The target was a DUF2158 domain-containing protein from Pseudomonadota, possibly a single domain of it.

Target sequence: MDLKPGDIVMLKSGGQAMTVAEAGEDSAVCLWMGEEGDLFRETLPLAVLDSIAVEVDDEDDNDDLDEDEQTKVA

Starting nanobody, numbered sequentially along the chain: QVQLVESGGGLVQTGDSLRLSCAASGRISSNFMMGWFRQAPGKERELVAAIRLATRTKYYADFAKGRFTISRDNAKNMLYLRMSSLKPEDTAVYYCAAVEGPQDYLGPGDYDYWGQGTQVTVSS

Predicted structure:
């Protein structure tokens, strides 16, 4: 697992998205926000983390036609 | 109240593609996060993919990257999971889930609304 600052991870046991602030060889500094705005920071072993891929752009997938569907207008 | 109903599961072969659908009803606003989770026999429920409805930001578990695509049809209030290159280890019950809140919730314990699940079985 190759992590770098800005990568998104989660605990293998579950939980919310955490942001990698710093990645070491065996651990990473992980950040997340509590529901009341508290910032949490923990150094966690890589063995308990899963990498999460993030996409910020939702293009038309095969089943999403809102941007270019024309048959609805009548 | 939010109600979720999954469909599209079934028995497929290694390498096949399959699309799961989730029909949502009730109070779904843009302040929701929706996702797909799966549970294989003897294992705990795990994230497959999630989407934050307001920003359309998509999150994928590592095993899903490049093979699965989550998408949202706002007009029909539907959530989809297109799965390709399926493998026997993808065999599980797949659940649609939702939660209202401002954060990017990725753990099953964070989600309040669940469908009953749809079985996906991938044979070798």
């Amino acid at each position: 697992m190759d992590l770098k600052p800005g990568d998104i991870v989660m605990l293998k046991s579950g939980g919310q998205a955490m942001t990698v602030a710093e990645a070491g060889e065996d651990s990473a500094v992980c950040l997340w926000m509590g529901e009341e705005g508290d910032l949490f920071r923990e150094t966690l072993p890589l063995a308990v983390l899963d990498s999460i891929a993030v996409e910020v752009d939702d293009e038309d997938d095969n089943d999403d036609l809102d941007e270019d569907e024309q048959t609805k207008v009548a | 109240q939010v109600q979720l109903v999954e469909s599209g599961g079934g028995l497929v072969q290694t390498g096949d593609s399959l699309r799961l659908s989730c029909a949502a009803s009730g109070r779904i606003s843009s302040n929701f996060m929706m996702g797909w989770f799966r549970q294989a026999p003897g294992k705990e429920r795990e994230l497959v993919a999630a989407i934050r409805l307001a920003t359309r930001t998509k999150y994928y578990a590592d095993f899903a990257k490049g093979r699965f695509t989550i998408s949202r049809d706002n007009a029909k209030n539907m959530l989809y999971l297109r799965m390709s290159s399926l493998k026997p280890e993808d065999t599980a019950v797949y659940y649609c889930a939702a939660v209202e809140g401002p954060q990017d919730y990725l753990g099953p314990g964070d989600y309040d609304y669940w469908g009953q699940g749809t079985q996906v079985t991938v044979s070798s």

All structures and binding effects described here were computed, and none were measured.

## Mutant 1: CDR3

The edits p.Leu106Ser+p.Gly107Thr went into the starting nanobody, whose contacts were unknown because it could not be placed reliably on the target. With them installed, the binder was predicted to be inferior. It could not be placed either, so no contacts explained the loss.

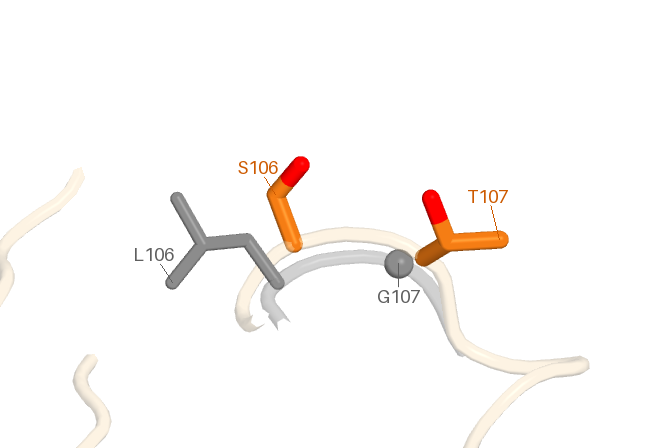
The p.Leu106Ser+p.Gly107Thr site, with the old binder laid onto the new pose, old side chains gray and new ones orange; target residues, otherwise blue, are too distant to appear. Throughout, dashed lines are the polar contacts of just the one model drawn; the text counts only contacts that most of the models share.

## Mutant 2: CDR2 and CDR3

In p.Tyr59Phe+p.Asp104Asn, neither original residue had a known partner. The mutation left predicted affinity about the same, and the parent sequence stayed. A binding mode nevertheless emerged, with Phe59 against target Ile52 and Val54, and Asn104 hydrogen-bonded backbone to backbone with target Ala17.

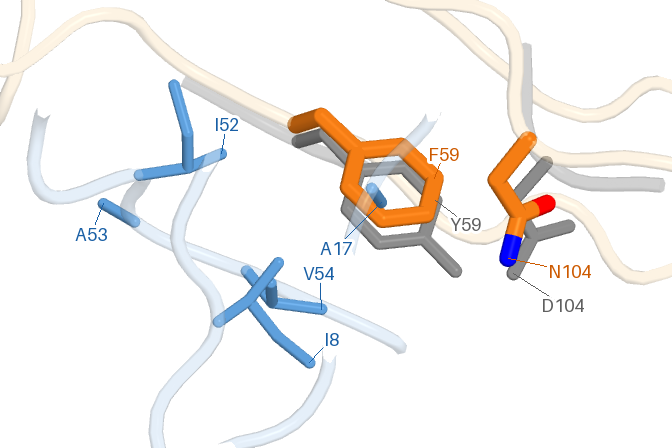
The p.Tyr59Phe+p.Asp104Asn edits with target Ala17, Ile52 and Val54.

## Mutant 3: CDR2 and CDR3

The pair p.Tyr59Phe+p.Gln103Leu also replaced residues with no established contacts. In the model, this variant looked like a better binder and became the parent sequence. Phe59 again met target Ile52 and Val54, while Leu103 lay against target Met33, Gly34 and Glu35. Both edits removed polar groups, plausibly making these surfaces easier to bury.

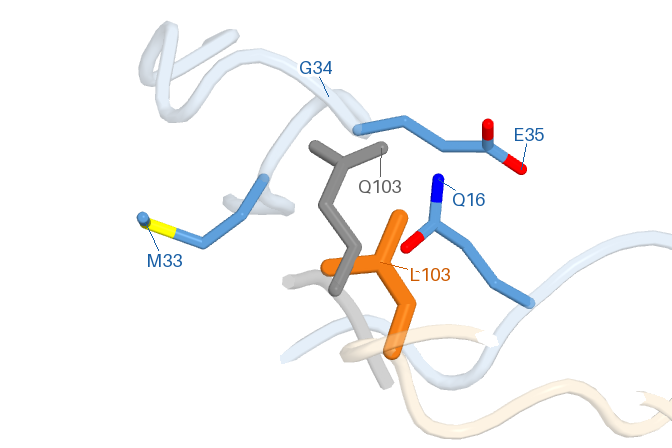
The p.Gln103Leu edit with target Met33, Gly34 and Glu35.

## Mutant 4: CDR2 and CDR3

Before p.Lys58Tyr+p.Leu106Asp, Lys58 had paired backbones with target Glu55. Leu106 had nestled among target Met10, Gln16, Ala17 and Ile52, with a backbone hydrogen bond to Gly15. Predicted engagement was severely impaired, and no reliable pose remained. Burying aspartate in that largely nonpolar site was probably costly, though Tyr58 may have contributed.

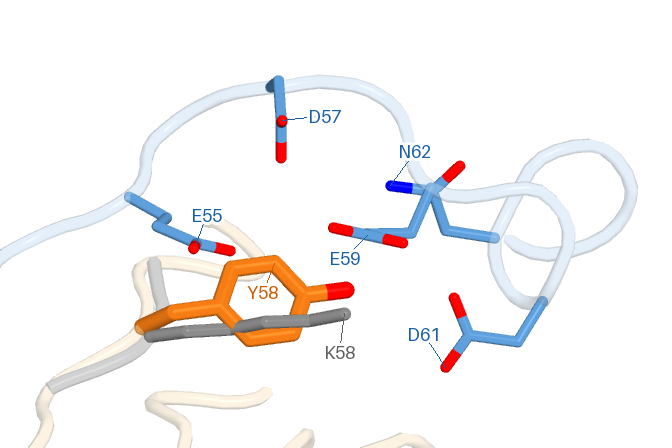
The p.Lys58Tyr edit, overlaid on the earlier pose, with target Glu55 and Asp57.

## Mutant 5: CDR2 and CDR3

The edits p.Leu53Gly+p.Asp104Gly replaced a leucine with no lasting target contact and an aspartate whose backbone bonded to target Ala17. The expected effect on affinity was detrimental, and the binder's placement became uncertain. Glycine can make the same backbone bond, so added loop flexibility was a possible cause.

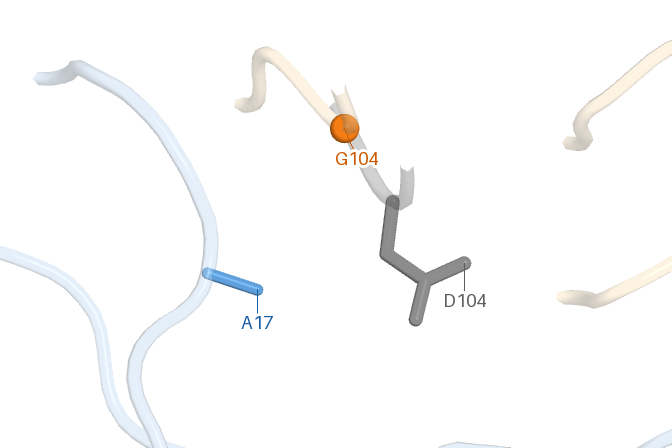
The p.Asp104Gly edit with target Ala17.

## Mutant 6: CDR3

In p.Pro102Tyr+p.Leu106Arg, the proline had only grazed target Glu35, whereas the leucine had filled the site around target Met10 and Ile52. The resulting binder was predicted to be far inferior and had no dependable pose. That site seemed to suit a positive charge no better than a negative one, although losing proline's rigidity could also have mattered.

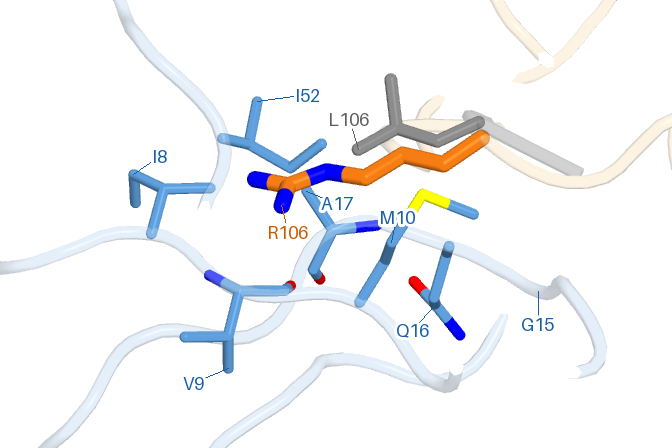
The p.Leu106Arg edit, overlaid on the earlier pose, with target Met10, Ala17 and Ile52.

## Mutant 7: CDR2

Before p.Arg56Ile+p.Phe59Asp, Arg56 had rested on target Leu65 and hydrogen-bonded to its backbone, and Phe59 had covered target Ile52 and Val54. The mutation badly compromised predicted affinity and left the pose unresolved. Isoleucine lacks arginine's side-chain hydrogen-bond donors, and aspartate was presumably a poor partner for two aliphatic residues.

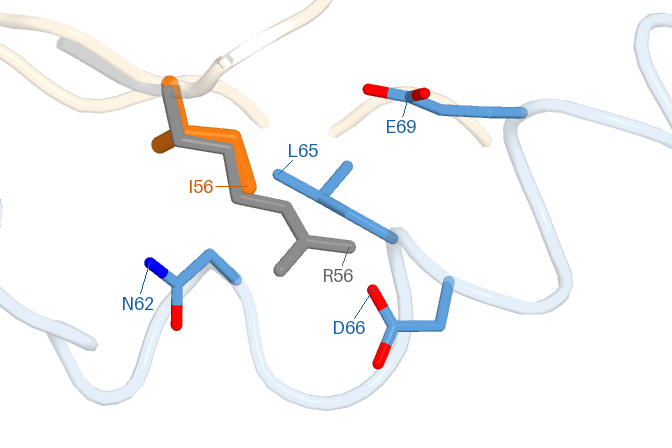
The p.Arg56Ile edit, overlaid on the earlier pose, with target Asn62, Leu65 and Asp66.

## Mutant 8: CDR1 and CDR2

The pair p.Arg27Gln+p.Phe59Ile changed an arginine with no persistent target partner and the ring on target Ile52 and Val54. In the model, the variant looked like a much worse binder, with no trustworthy placement. Since isoleucine is also hydrophobic, the ring's size or flat shape may have mattered, assuming Gln27 was harmless.

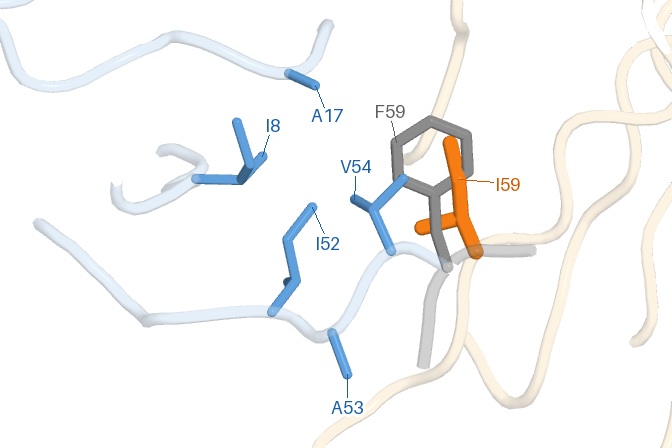
The p.Phe59Ile edit with target Ile52 and Val54.

## Mutant 9: CDR2 and CDR3

The edits p.Phe59Ser+p.Asp104Glu removed the same ring and lengthened the residue backbone-bonded to target Ala17. Engagement was predicted to be greatly impaired, and the binding mode was no longer defined. Serine was probably too small and polar to cover target Ile52 and Val54; the share due to Glu104 was unknown.

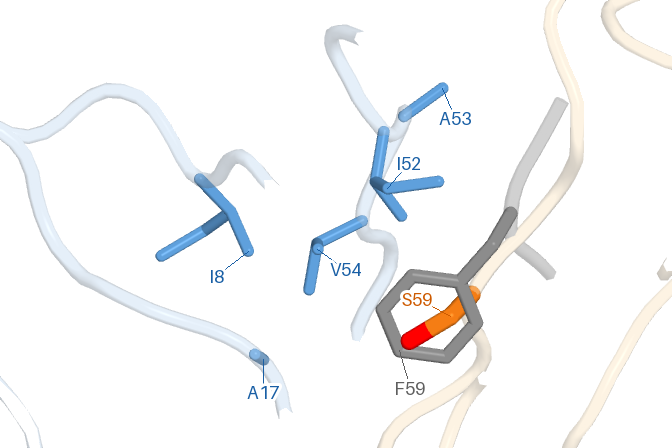
The p.Phe59Ser edit with target Ile52 and Val54.

## Mutant 10: CDR2 and CDR3

Before p.Phe59Leu+p.Leu103Tyr, Phe59 had touched target Ile52 and Val54, and Leu103 had touched target Met33, Gly34 and Glu35. The computed effect on affinity was detrimental, with no convincing pose. Leucine may have replaced the ring only partly, or tyrosine may have been too bulky at 103.

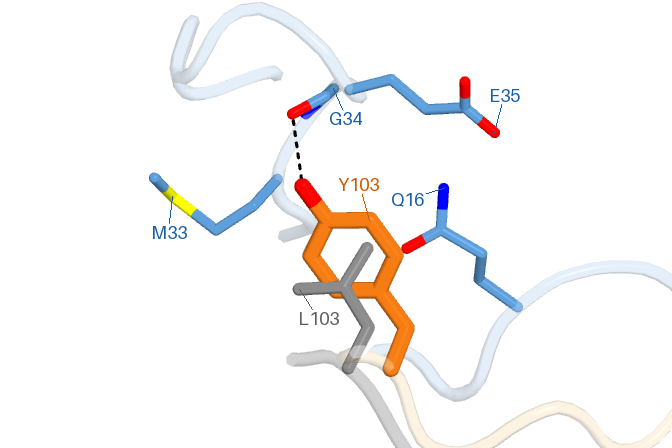
The p.Leu103Tyr edit with target Met33, Gly34 and Glu35.

## Mutant 11: CDR2

The pair p.Arg56Glu+p.Lys58Trp replaced the residues hydrogen-bonded to the backbones of target Leu65 and Glu55, respectively. With it installed, the binder was predicted to be far inferior and could not be positioned reliably. Trading two positive charges for a negative one and a bulky ring likely clashed with this acidic stretch of the target.

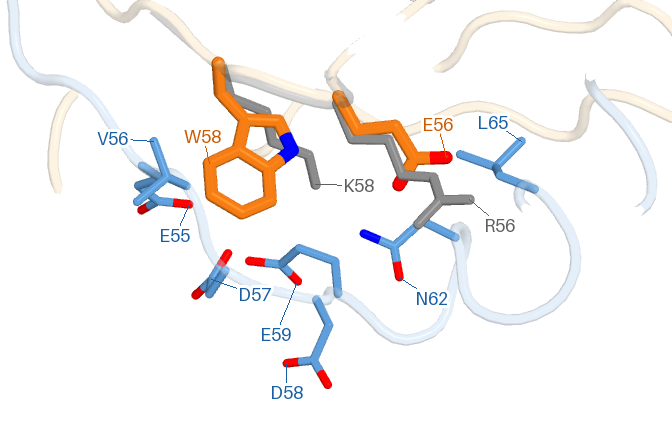
The p.Arg56Glu+p.Lys58Trp edits, overlaid on the earlier pose, with target Glu55, Asp57, Glu59 and Leu65.

## Mutant 12: CDR3

In p.Pro108Ala+p.Asp110Gln, the proline had made no sustained target contact and the aspartate had leaned on target Gly15. The mutation boosted predicted affinity and was carried into the parent sequence. The pose shifted, but Ala108 still lacked a partner and Gln110 still met target Gly15. These contacts did not explain the gain; a more adaptable loop or less negative charge might have helped.

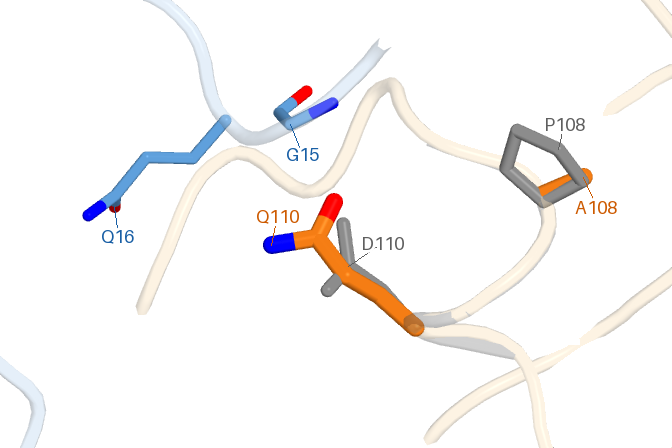
The p.Pro108Ala+p.Asp110Gln edits, with the old binder laid onto the new pose, near target Gly15 and Gln16.

## Mutant 13: CDR2 and CDR3

Before p.Lys58Leu+p.Val99Phe, Lys58 had paired backbones with target Glu55 and formed both packing contacts and a salt bridge with target Asp57. Val99 had no regular target contact. The variant looked like a better binder in the model and became the parent sequence.

Leu58 gave up the salt bridge, kept the backbone bond and lay against target Glu55 and Asp57, while Phe99 stayed off the interface. As the pose shifted, binder Arg56 gained a salt bridge to target Glu59, and binder Leu103 and Tyr105 reached target Gln16. Binder Leu106 lost its contact with target Gln16, and binder Gln110 left target Gly15. The new packing may have outweighed these losses, but neither edit could be credited alone.

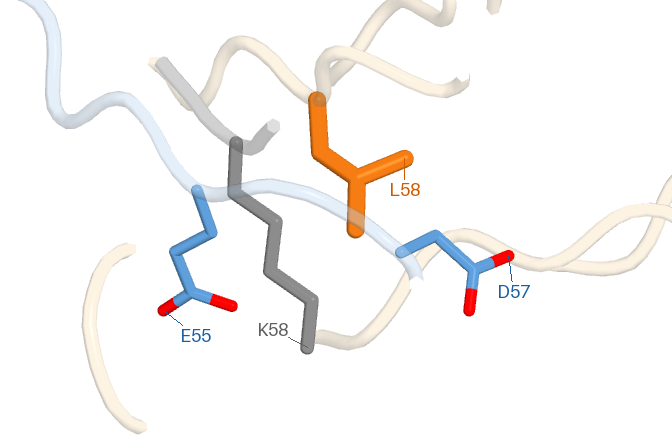
The p.Lys58Leu edit with target Glu55 and Asp57.

## Mutant 14: CDR3

The edits p.Asp104Asn+p.Gly109Ala changed the residue backbone-bonded to target Ala17 and a glycine with no stable target partner. Predicted engagement was enhanced, and both joined the parent sequence. Asn104 kept the bond and Ala109 made no steady contact, while binder Arg56 and Leu103 stopped packing against target Glu59 and Gly34, respectively.

The contacts offered no explanation; reduced negative charge or a stiffer loop was possible. Asn104 had brought no net gain alongside Phe59 in mutant 2, so its value may have depended on context.

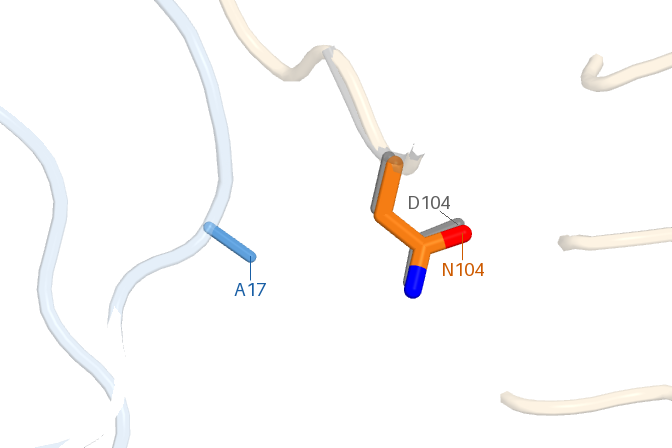
The p.Asp104Asn edit with target Ala17.

## Mutant 15: CDR2 and CDR3

Before p.Leu58Val+p.Leu103Ile, Leu58 had lain against target Glu55 and Asp57, and Leu103 against target Gln16 and Glu35. The expected effect on affinity was detrimental. Ile103 kept both partners, whereas Val58 retained only the backbone bond to target Glu55. Valine's shorter reach was the likelier cause.

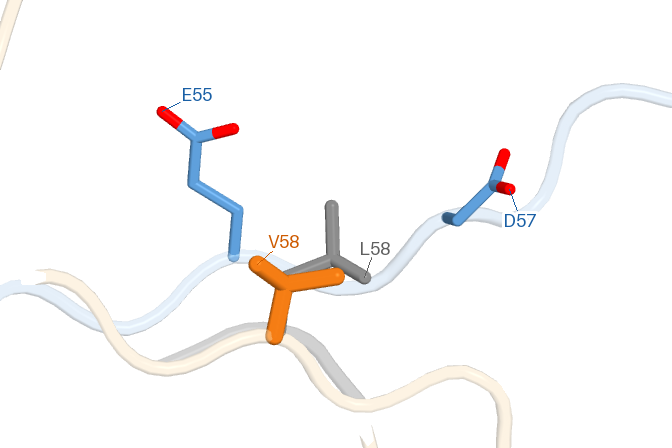
The p.Leu58Val edit with target Glu55 and Asp57.

## Mutant 16: CDR2 and CDR3

The pair p.Leu58Arg+p.Tyr105Lys replaced that same Leu58 and a tyrosine that had covered target Gly15 and Gln16 and hydrogen-bonded to target Glu35. With these edits, the binder was predicted to be far inferior.

Arg58 kept the backbone bond and formed a salt bridge with target Asp57, and Lys105 formed one with target Glu35, but both lost their packing. Binder Gln110 regained target Gly15, while binder Arg56 lost its backbone pairing with target Asp57. The new salt bridges apparently could not repay the lost packing and hydrogen bonds.

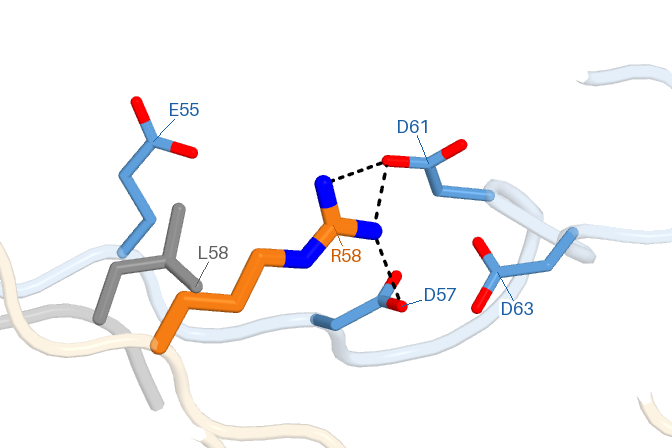
The p.Leu58Arg edit with target Glu55 and Asp57.

## What the predictions favored

The best design was mutant 14, predicted to bind far better than the start through a confidently modelled interface. It carried p.Lys58Leu+p.Tyr59Phe+p.Val99Phe+p.Gln103Leu+p.Asp104Asn+p.Pro108Ala+p.Gly109Ala+p.Asp110Gln.

Final sequence: QVQLVESGGGLVQTGDSLRLSCAASGRISSNFMMGWFRQAPGKERELVAAIRLATRTLFYADFAKGRFTISRDNAKNMLYLRMSSLKPEDTAVYYCAAFEGPLNYLGAAQYDYWGQGTQVTVSS

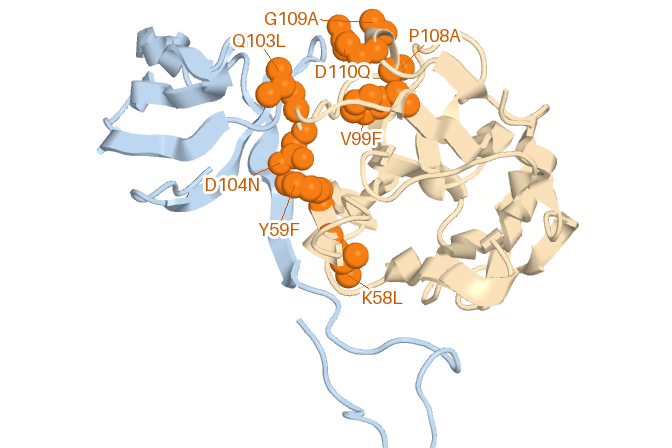
The whole final complex, with the target pale blue, the binder pale orange and side chains that differ from the start as orange spheres.

The predictions favored backbone pairing supported by nonpolar packing. Along the target's Ile52–Asp57 stretch, binder Tyr60, Leu58 and Arg56 paired backbones with target Ala53, Glu55 and Asp57, respectively, and binder Lys65 rested on target Ala53. The preferred side chains here were arginine at 56 for a salt bridge to target Asp57, leucine at 58 for packing, and phenylalanine at 59 to cover target Ala17, Ile52 and Val54.

In CDR3, the backbone of Asn104 bonded to target Ala17, and those of Leu106 and Gly107 to target Gly15. The models favored leucine at 103 against target Gln16 and Glu35, tyrosine at 105 for both packing and a hydrogen bond to target Glu35, and leucine at 106 against target Met10, Ala17 and Ile52.

Because edits came in pairs, preferences at single positions remained inferences. The predictions argued against polar or charged side chains at 106, nonaromatic ones at 59, loss of Arg56, large rings or valine at 58, and trading packing for salt bridges, even on so acidic a target.